The target was a DUF3240 domain-containing protein from Halothiobacillus, or possibly one domain of it. The site combined an acidic helical face, a hydrophobic patch beside it and a short loop offering backbone groups for hydrogen bonds.

Target sequence: MTPNAVRLDLISPRELEADLTDWLTEHQPEAPLLVTHVNGHNDASRPMTIAEQVAGTLPLIRLSLTTNEETARRLLASLATDYAGSGVRWSMWPVETGRV

The starting design was a 75-residue minibinder: SLVEEIERLAENPEEGAELAKRYFEEIVREILGEEGARELEKHPELLRVLRNQAENGHPEAQVKMLRRFKRRAAQ

Predicted structure:
């Protein structure tokens, strides 16, 4: 059982997937990472292309990892420095986690 | 070099931001080289982020992102 476990989600424009994944791997080389492709509604992280305006959605990714709260907060401090002005968003919440 | 100037000016973020905004193309070429700069043109979303970082006073984030792009391109 991981004490003070949290789920950390990063939401990013899809074109930043390679950059952000490399960054996460450098900071957390052993943490499993889940990547989900999503379509954003009412997202203002960047201007939409013409094709995106026709579709009404912005292509995004959600990068998810589970870690302890202290590690997550260090990651978020580094994210704030390294990705200032990028439009990357985050959310974090406590979780109970395990493996069978 | 312009990158060294920006990094030296981290304690004075307004001056670093002005250099990064004024000399955006030169900084890209300094870090990536001409071939890397051409490769970057194939990634419009990354370019938009880099320009936004320069325009909004985040030159350290800009340089770090360019260096990550360079490392990926070398792989």
């Amino acid at each position: 059982m991981t004490p003070n476990a949290v789920r950390l989600d990063l939401i990013s424009p899809r074109e930043l997937e390679a950059d952000l994944t490399d960054w996460l791997t450098e900071h957390q080389p052993e943490a499993p990472l889940l990547v989900t492709h999503v379509n954003g509604h009412n997202d203002a992280s960047r201007p939409m292309t013409i094709a995106e305006q026709v579709a009404g959605t912005l292509p995004l990714i959600r990068l998810s990892l589970t870690t302890n709260e202290e590690t997550a907060r260090r990651l978020l401090a580094s994210l704030a420095t390294d990705y200032a002005g990028s439009g990357v968003r985050w959310s974090m919440w406590p979780v109970e986690t395990g493996r069978v | 070099s312009l990158v060294e100037e920006i990094e030296r000016l981290a304690e004075n973020p307004e001056e670093g931001a002005e250099l990064a905004k004024r000399y955006f193309e030169e900084i890209v070429r300094e870090i990536l080289g001409e071939e890397g700069a051409r490769e970057l043109e194939k990634h419009p979303e990354l370019l938009r982020v880099l320009r936004n970082q320069a325009e909004n006073g985040h030159p350290e984030a800009q340089v770090k992102m360019l260096r990550r792009f360079k490392r990926r391109a070398a792989q």

Binder helix 4 lay against the target's L16 and its A84 to S86 loop, while helix 5 faced the target's D19, D22, W23, E26, D82 and Y83. All structures and effects described here were predicted by computer, not measured. Each variant was made from the best design so far, the baseline, and compared with it.

## Variant 1: Q53V

Q53V was predicted to be deleterious. In binder helix 4, Q53 had hydrogen-bonded to the backbone of target A84 and rested against G85. Valine touched G85 and S86, but its side chain cannot make that bond. Binder E45 also lost its salt bridge to target R46, so either loss may have mattered.

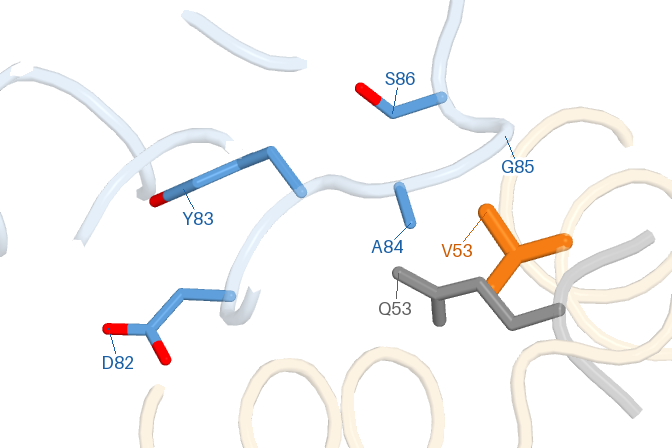
Q53V beside target residues D82 to S86, with the old side chain in gray, the new one in orange and the target's residues in blue. Dashes in these pictures mark polar contacts in a single prediction; the discussion ignores those that don't recur across predictions.

## Variant 2: K64E + R68V

With K64E + R68V, the design was expected to be a much weaker binder, and no reliable complex emerged. These helix 5 residues had formed salt bridges, K64 with target D82 and R68 with target D19. Removing two positive charges and adding a negative one probably suited this acidic surface poorly, though the two effects could not be separated.

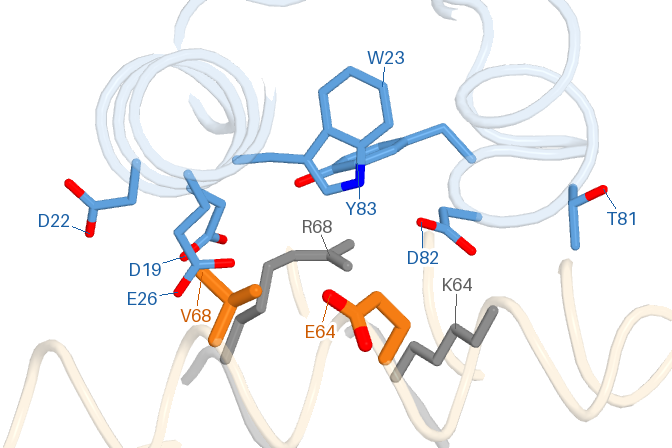
R68V and K64E with target D19, W23, D82 and Y83.

## Variant 3: V49I

V49I scored above the baseline and was carried forward. Like valine, isoleucine in helix 4 sat against target L16 and S86, and its extra carbon may have filled the space better. Binder M65 also gained contact with target L16, and binder A61 with target A84, although binder R72 lost its salt bridge to target D22.

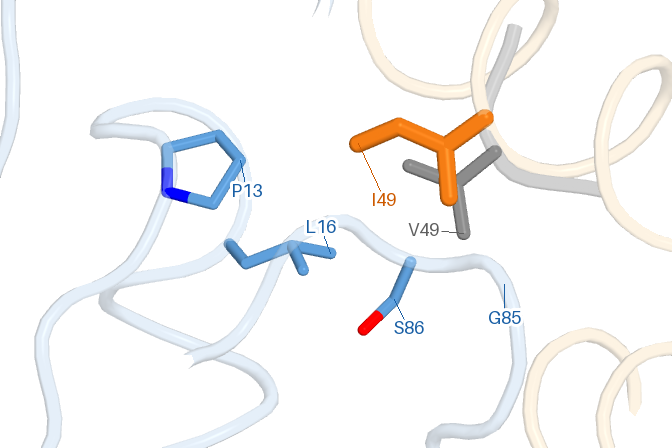
V49I among target P13, L16, G85 and S86.

## Variant 4: E60K + R68L

E60K + R68L scored far below the baseline. In helix 5, E60 had leaned on target T81, which lysine only grazed. Leucine at 68 still touched target D19 but lost arginine's salt bridge to it, along with the contacts to W23 and Y83. That looked like the larger loss, but neither replacement was tested alone.

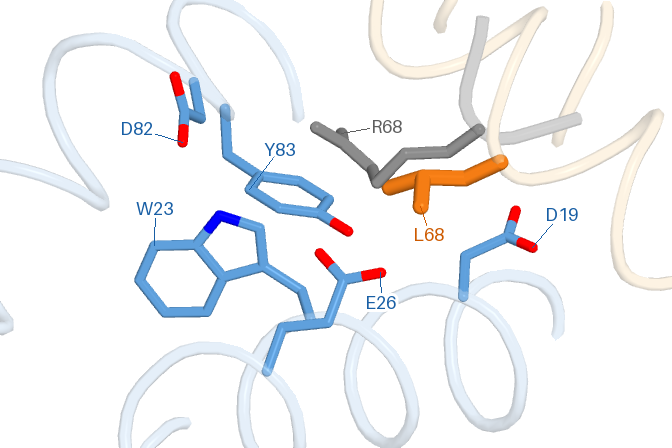
R68L facing target D19, W23 and Y83.

## Variant 5: L47I + Q62M

L47I + Q62M was expected to give a stronger binder, and both replacements joined V49I in the baseline. Neither position, in helices 4 and 5 respectively, touched the target consistently before or after. The contacts therefore did not explain the gain. Better packing within the binder was one possibility, and the credit belonged to the pair.

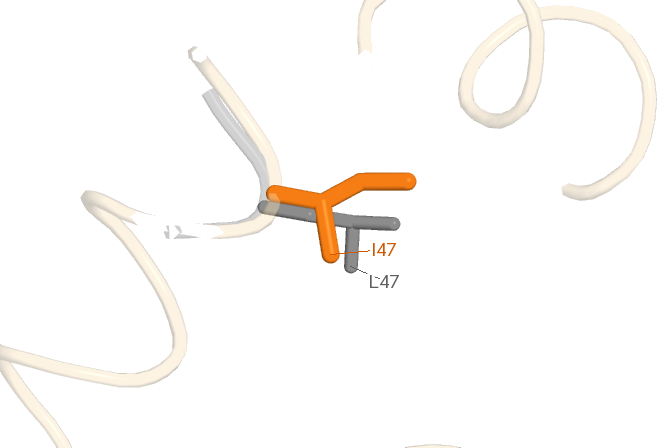
L47I, with no target residue near enough to be drawn.

## Variant 6: G16A + Q53N

The pair G16A + Q53N was predicted to be deleterious. Binder position 16, in helix 2, made no lasting target contact either way. Asparagine at 53 bonded to the backbone of target D82 instead of A84, and the binder shifted. Its N52 switched from the backbone of target G85 to that of A84, and its I49 lost target P13.

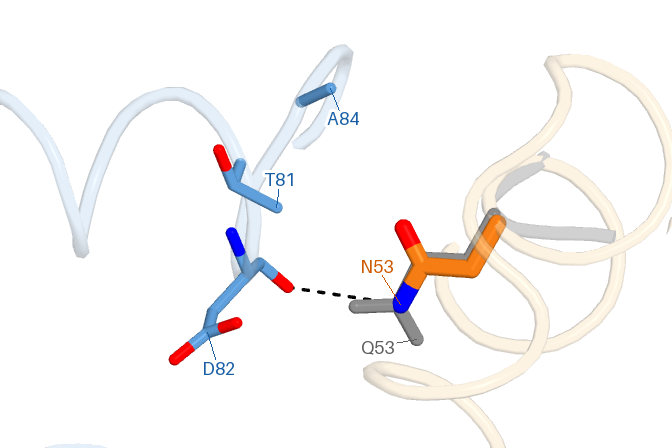
Q53N near target T81, D82 and A84, with the old binder laid onto the new pose.

## Variant 7: Q53N

Q53N alone also scored below the baseline, so it was enough to cause a decline without G16A. Again asparagine bonded to the target's D82 backbone, the binder moved and its I49 left target P13. Asparagine has glutamine's amide but is one carbon shorter, suggesting that reach mattered as well as polarity.

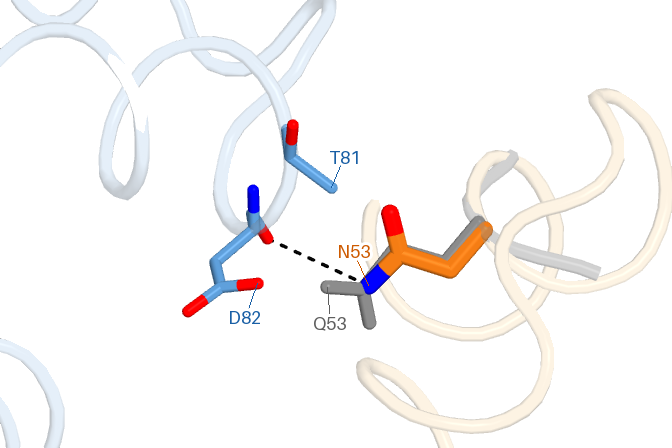
Q53N near target T81 and D82, with the old binder laid onto the new pose.

## Variant 8: K64H + M65P

K64H + M65P was expected to be a far weaker binder and yielded no dependable pose. Binder K64 had paired with target D82, and M65 had nestled against target L16 and Y83. Histidine is mostly uncharged at neutral pH, while proline tends to break helices. Either could have undermined the contacts of helix 5.

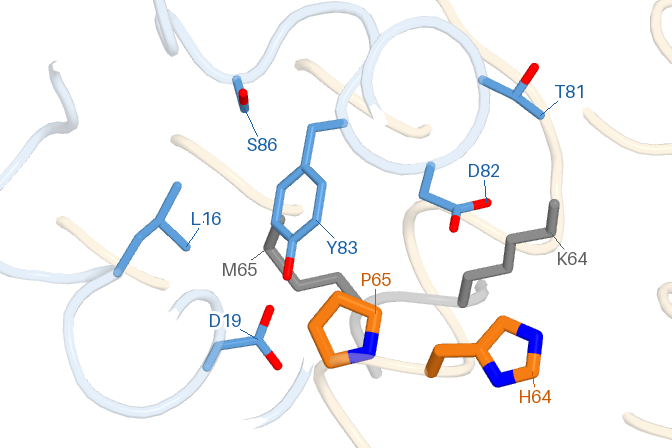
M65P and K64H with target L16, D82 and Y83.

## Variant 9: K21R

K21R was predicted to be neutral and was not kept. It exchanged one positive side chain for another in binder helix 2, where neither engaged the target steadily.

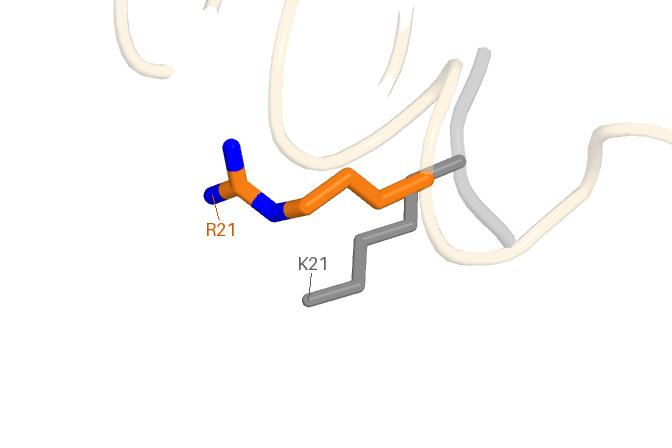
K21R, with no target residue close enough to show.

## Variant 10: K64R

K64R scored about level with the baseline. Arginine preserved lysine's packing and salt bridge with target D82, so either positive residue appeared to serve. Binder R68 gained a hydrogen bond to the backbone of that same aspartate, without a clear benefit.

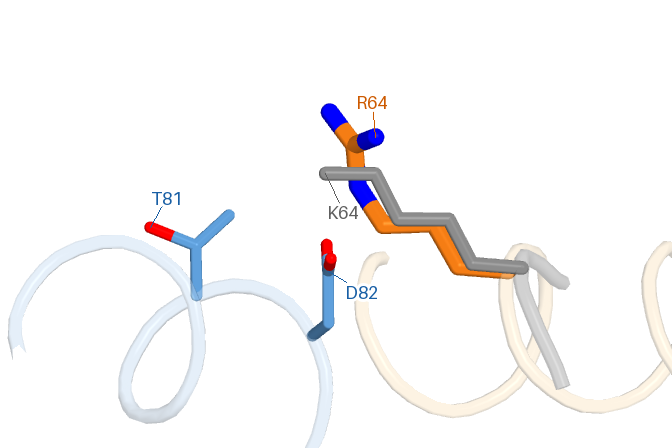
K64R next to target T81 and D82.

## Variant 11: E45L

The predicted effect of E45L was neutral. In helix 4, E45 had formed a salt bridge with target R46 but also sat near the like charge of target E15. Leucine removed both interactions and lay against target P13, E15 and L16. The binder shifted, its Q53 losing the bond to target A84 and its N52 gaining one. Gains and losses may have cancelled.

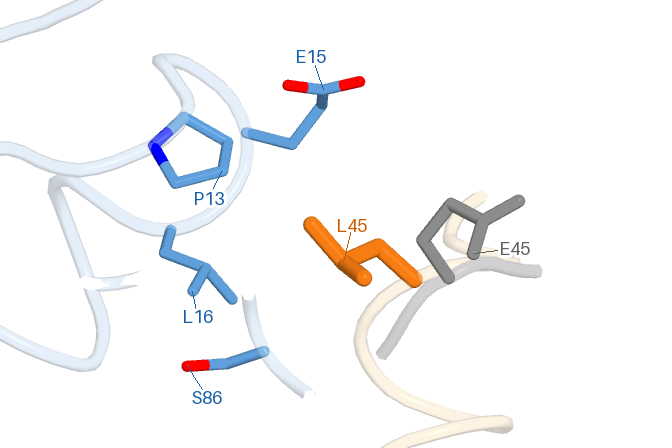
E45L with target P13, E15 and L16, the old binder laid onto the new pose.

## Variant 12: Q53M + R68L

Q53M + R68L was predicted to be strongly deleterious, leaving the binder without a convincing placement. Hydrophobic side chains could supply neither Q53's hydrogen bond to target A84 nor R68's salt bridge to target D19. Both binder helices thus lost a polar attachment at once, and the share of each was unknown.

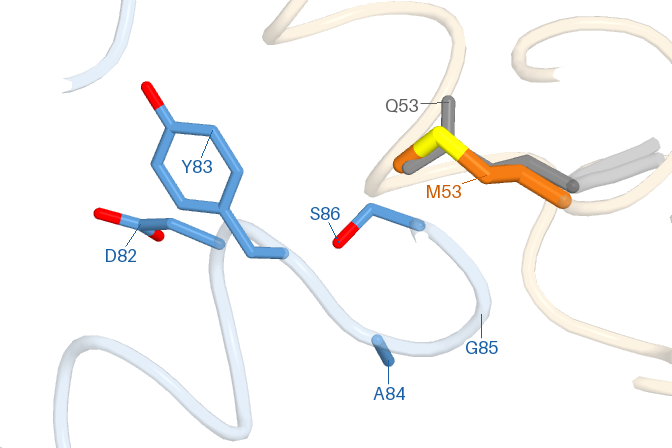
Q53M beside target residues D82 to S86.

## Variant 13: R68Q + R72S

R68Q + R72S scored well below the baseline, and its pose could not be trusted. One helical turn apart on the binder, both arginines had formed salt bridges with target D19, and R72 had also touched A18 and D22. Glutamine and serine are polar but uncharged, which suggested that polarity alone was insufficient here.

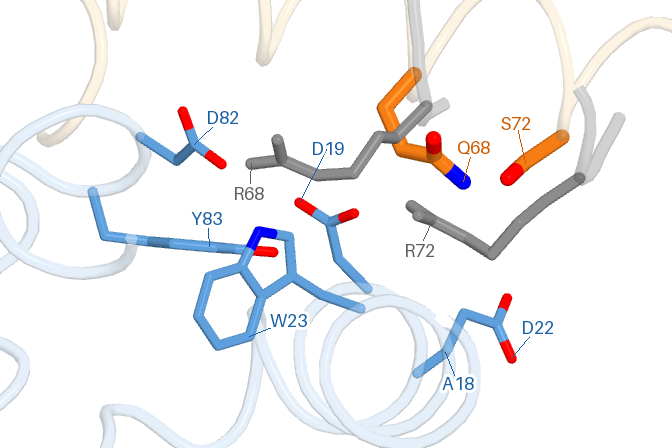
R68Q and R72S with target A18, D19, D22, W23 and Y83.

## Variant 14: I49T

I49T was expected to make a weaker binder. Threonine retained contact with target L16 and S86 but no longer reached P13, and binder E45 came near another negative charge, target E52. Isoleucine had now outscored both valine and the more polar threonine, consistent with a preference for hydrophobic bulk at this spot.

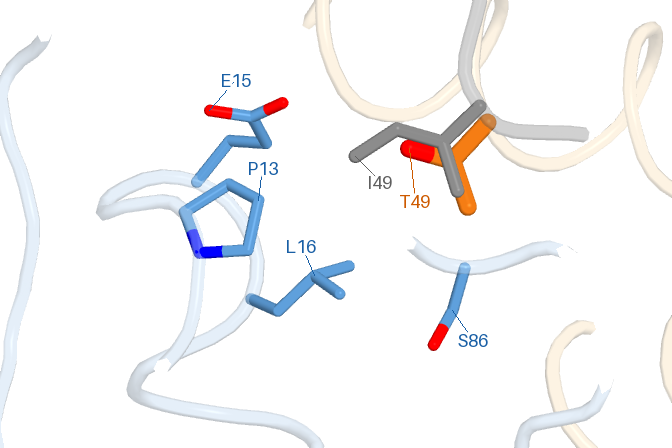
I49T among target P13, E15, L16 and S86.

## Variant 15: G16A

On its own, G16A was predicted to be neutral. Alanine generally favors helices more than glycine does, but this helix 2 position had no stable target contact with either. The result supported Q53N as the cause of the decline in variant 6.

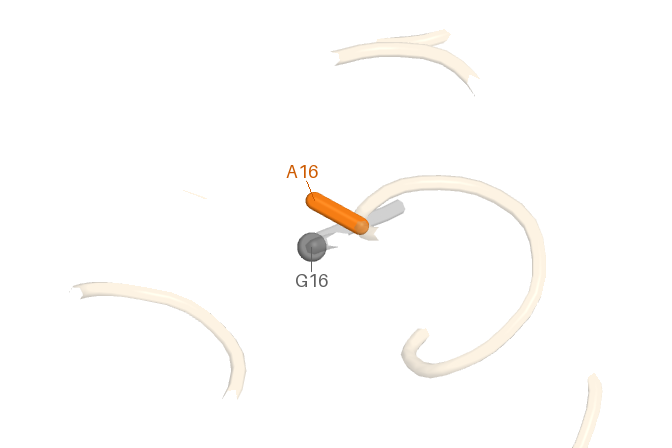
G16A, with no target residue within drawing distance.

## Variant 16: R68Y

R68Y was expected to be a much weaker binder. Tyrosine touched and hydrogen-bonded to target W23, but gave up arginine's salt bridge to D19 and its contact with Y83. Binder R72 regained a salt bridge to target D22, which did not compensate. This single replacement isolated the importance of R68, probably for its combination of positive charge and a long chain that could rest against aromatic rings.

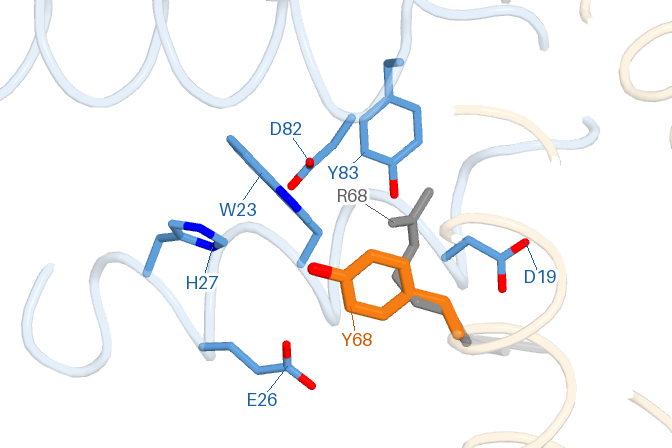
R68Y facing target D19, W23 and Y83.

## Variant 17: L46V

L46V scored much the same as the baseline. In binder helix 4, leucine had only brushed target E15 and L16, and valine brushed just E15. There was apparently little to lose at this edge, even though binder H58 also slipped away from target G85.

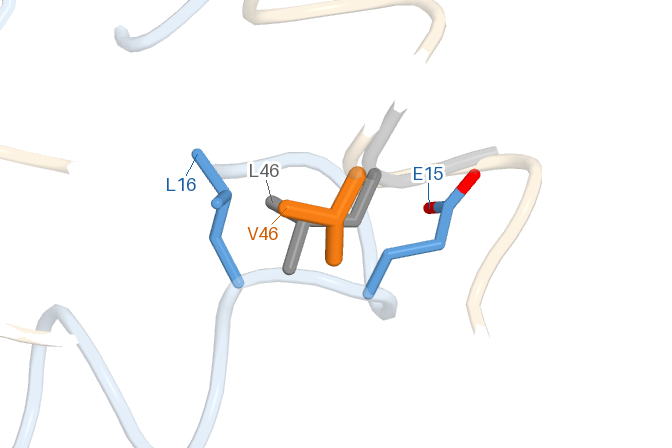
L46V near target E15 and L16.

## Variant 18: E45L + K64R

Together, E45L + K64R were predicted to be neutral, as each had been alone. Leucine traded the salt bridge with target R46 for packing on P13 and L16, and the binder again shifted. Arginine at 64 now made only glancing contact with target D82, so that salt bridge seemed dispensable in this pose.

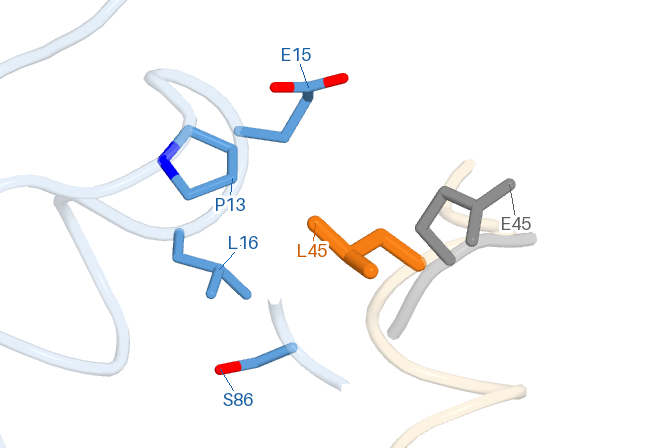
E45L with target P13, E15, L16 and S86, the old binder laid onto the new pose.

## Variant 19: H58L

H58L scored below the baseline. From the loop between binder helices 4 and 5, histidine had covered target A84 and G85, whereas leucine touched only A84. The flat ring may have fitted this stretch better, but losing G85 was an incomplete explanation, since variant 17 had tolerated that.

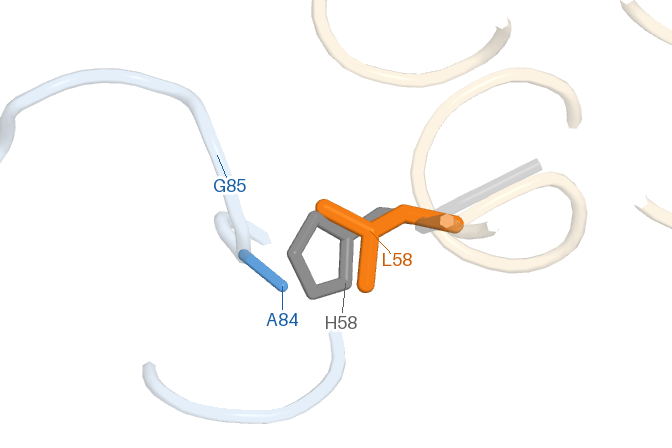
H58L against target A84 and G85.

## The final design

The best design was variant 5, carrying L47I + V49I + Q62M. It was expected to be a stronger binder than the starting design, and its interface was predicted with confidence.

Final sequence: SLVEEIERLAENPEEGAELAKRYFEEIVREILGEEGARELEKHPELIRILRNQAENGHPEAMVKMLRRFKRRAAQ

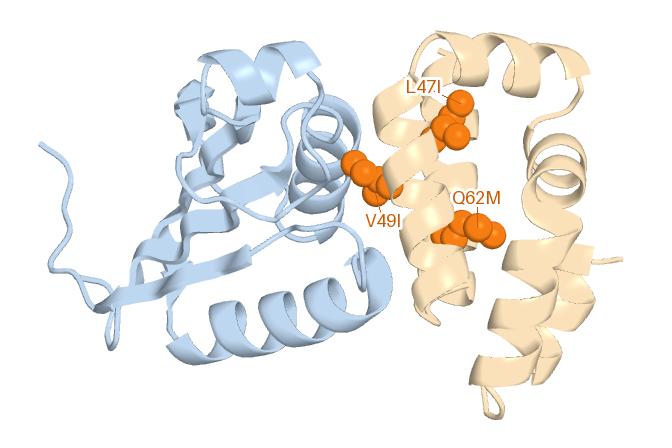
The final complex, with the target in pale blue, the binder in pale orange and the side chains that differ from the start as orange spheres.

## What the target wants

The predictions favored positive side chains on binder helix 5, facing the target's acidic residues. The clearest case was R68, which paired with target D19 and lay against W23 and Y83: every variant that replaced it scored far lower. Binder R72 also paired with target D19, and binder R71 with target E26, though neither was tested alone. Lysine or arginine suited binder position 64, opposite target D82.

At the hydrophobic patch, the predictions favored isoleucine at binder position 49, against target P13 and L16, with binder M65 nearby on target L16 and Y83. Along the target's A84 and G85, they favored the binder's Q53 and H58, accompanied by a backbone hydrogen bond from binder N52. Away from the interface, I47 and M62 were favored as a pair, while binder positions 16, 21, 45 and 46 tolerated the replacements tried.

The changes to avoid, by these predictions, were removing the charge at binder position 68, shortening Q53 or making it hydrophobic, placing a smaller or polar residue at 49, putting leucine at 58 and, on general chemical grounds, introducing proline into helix 5.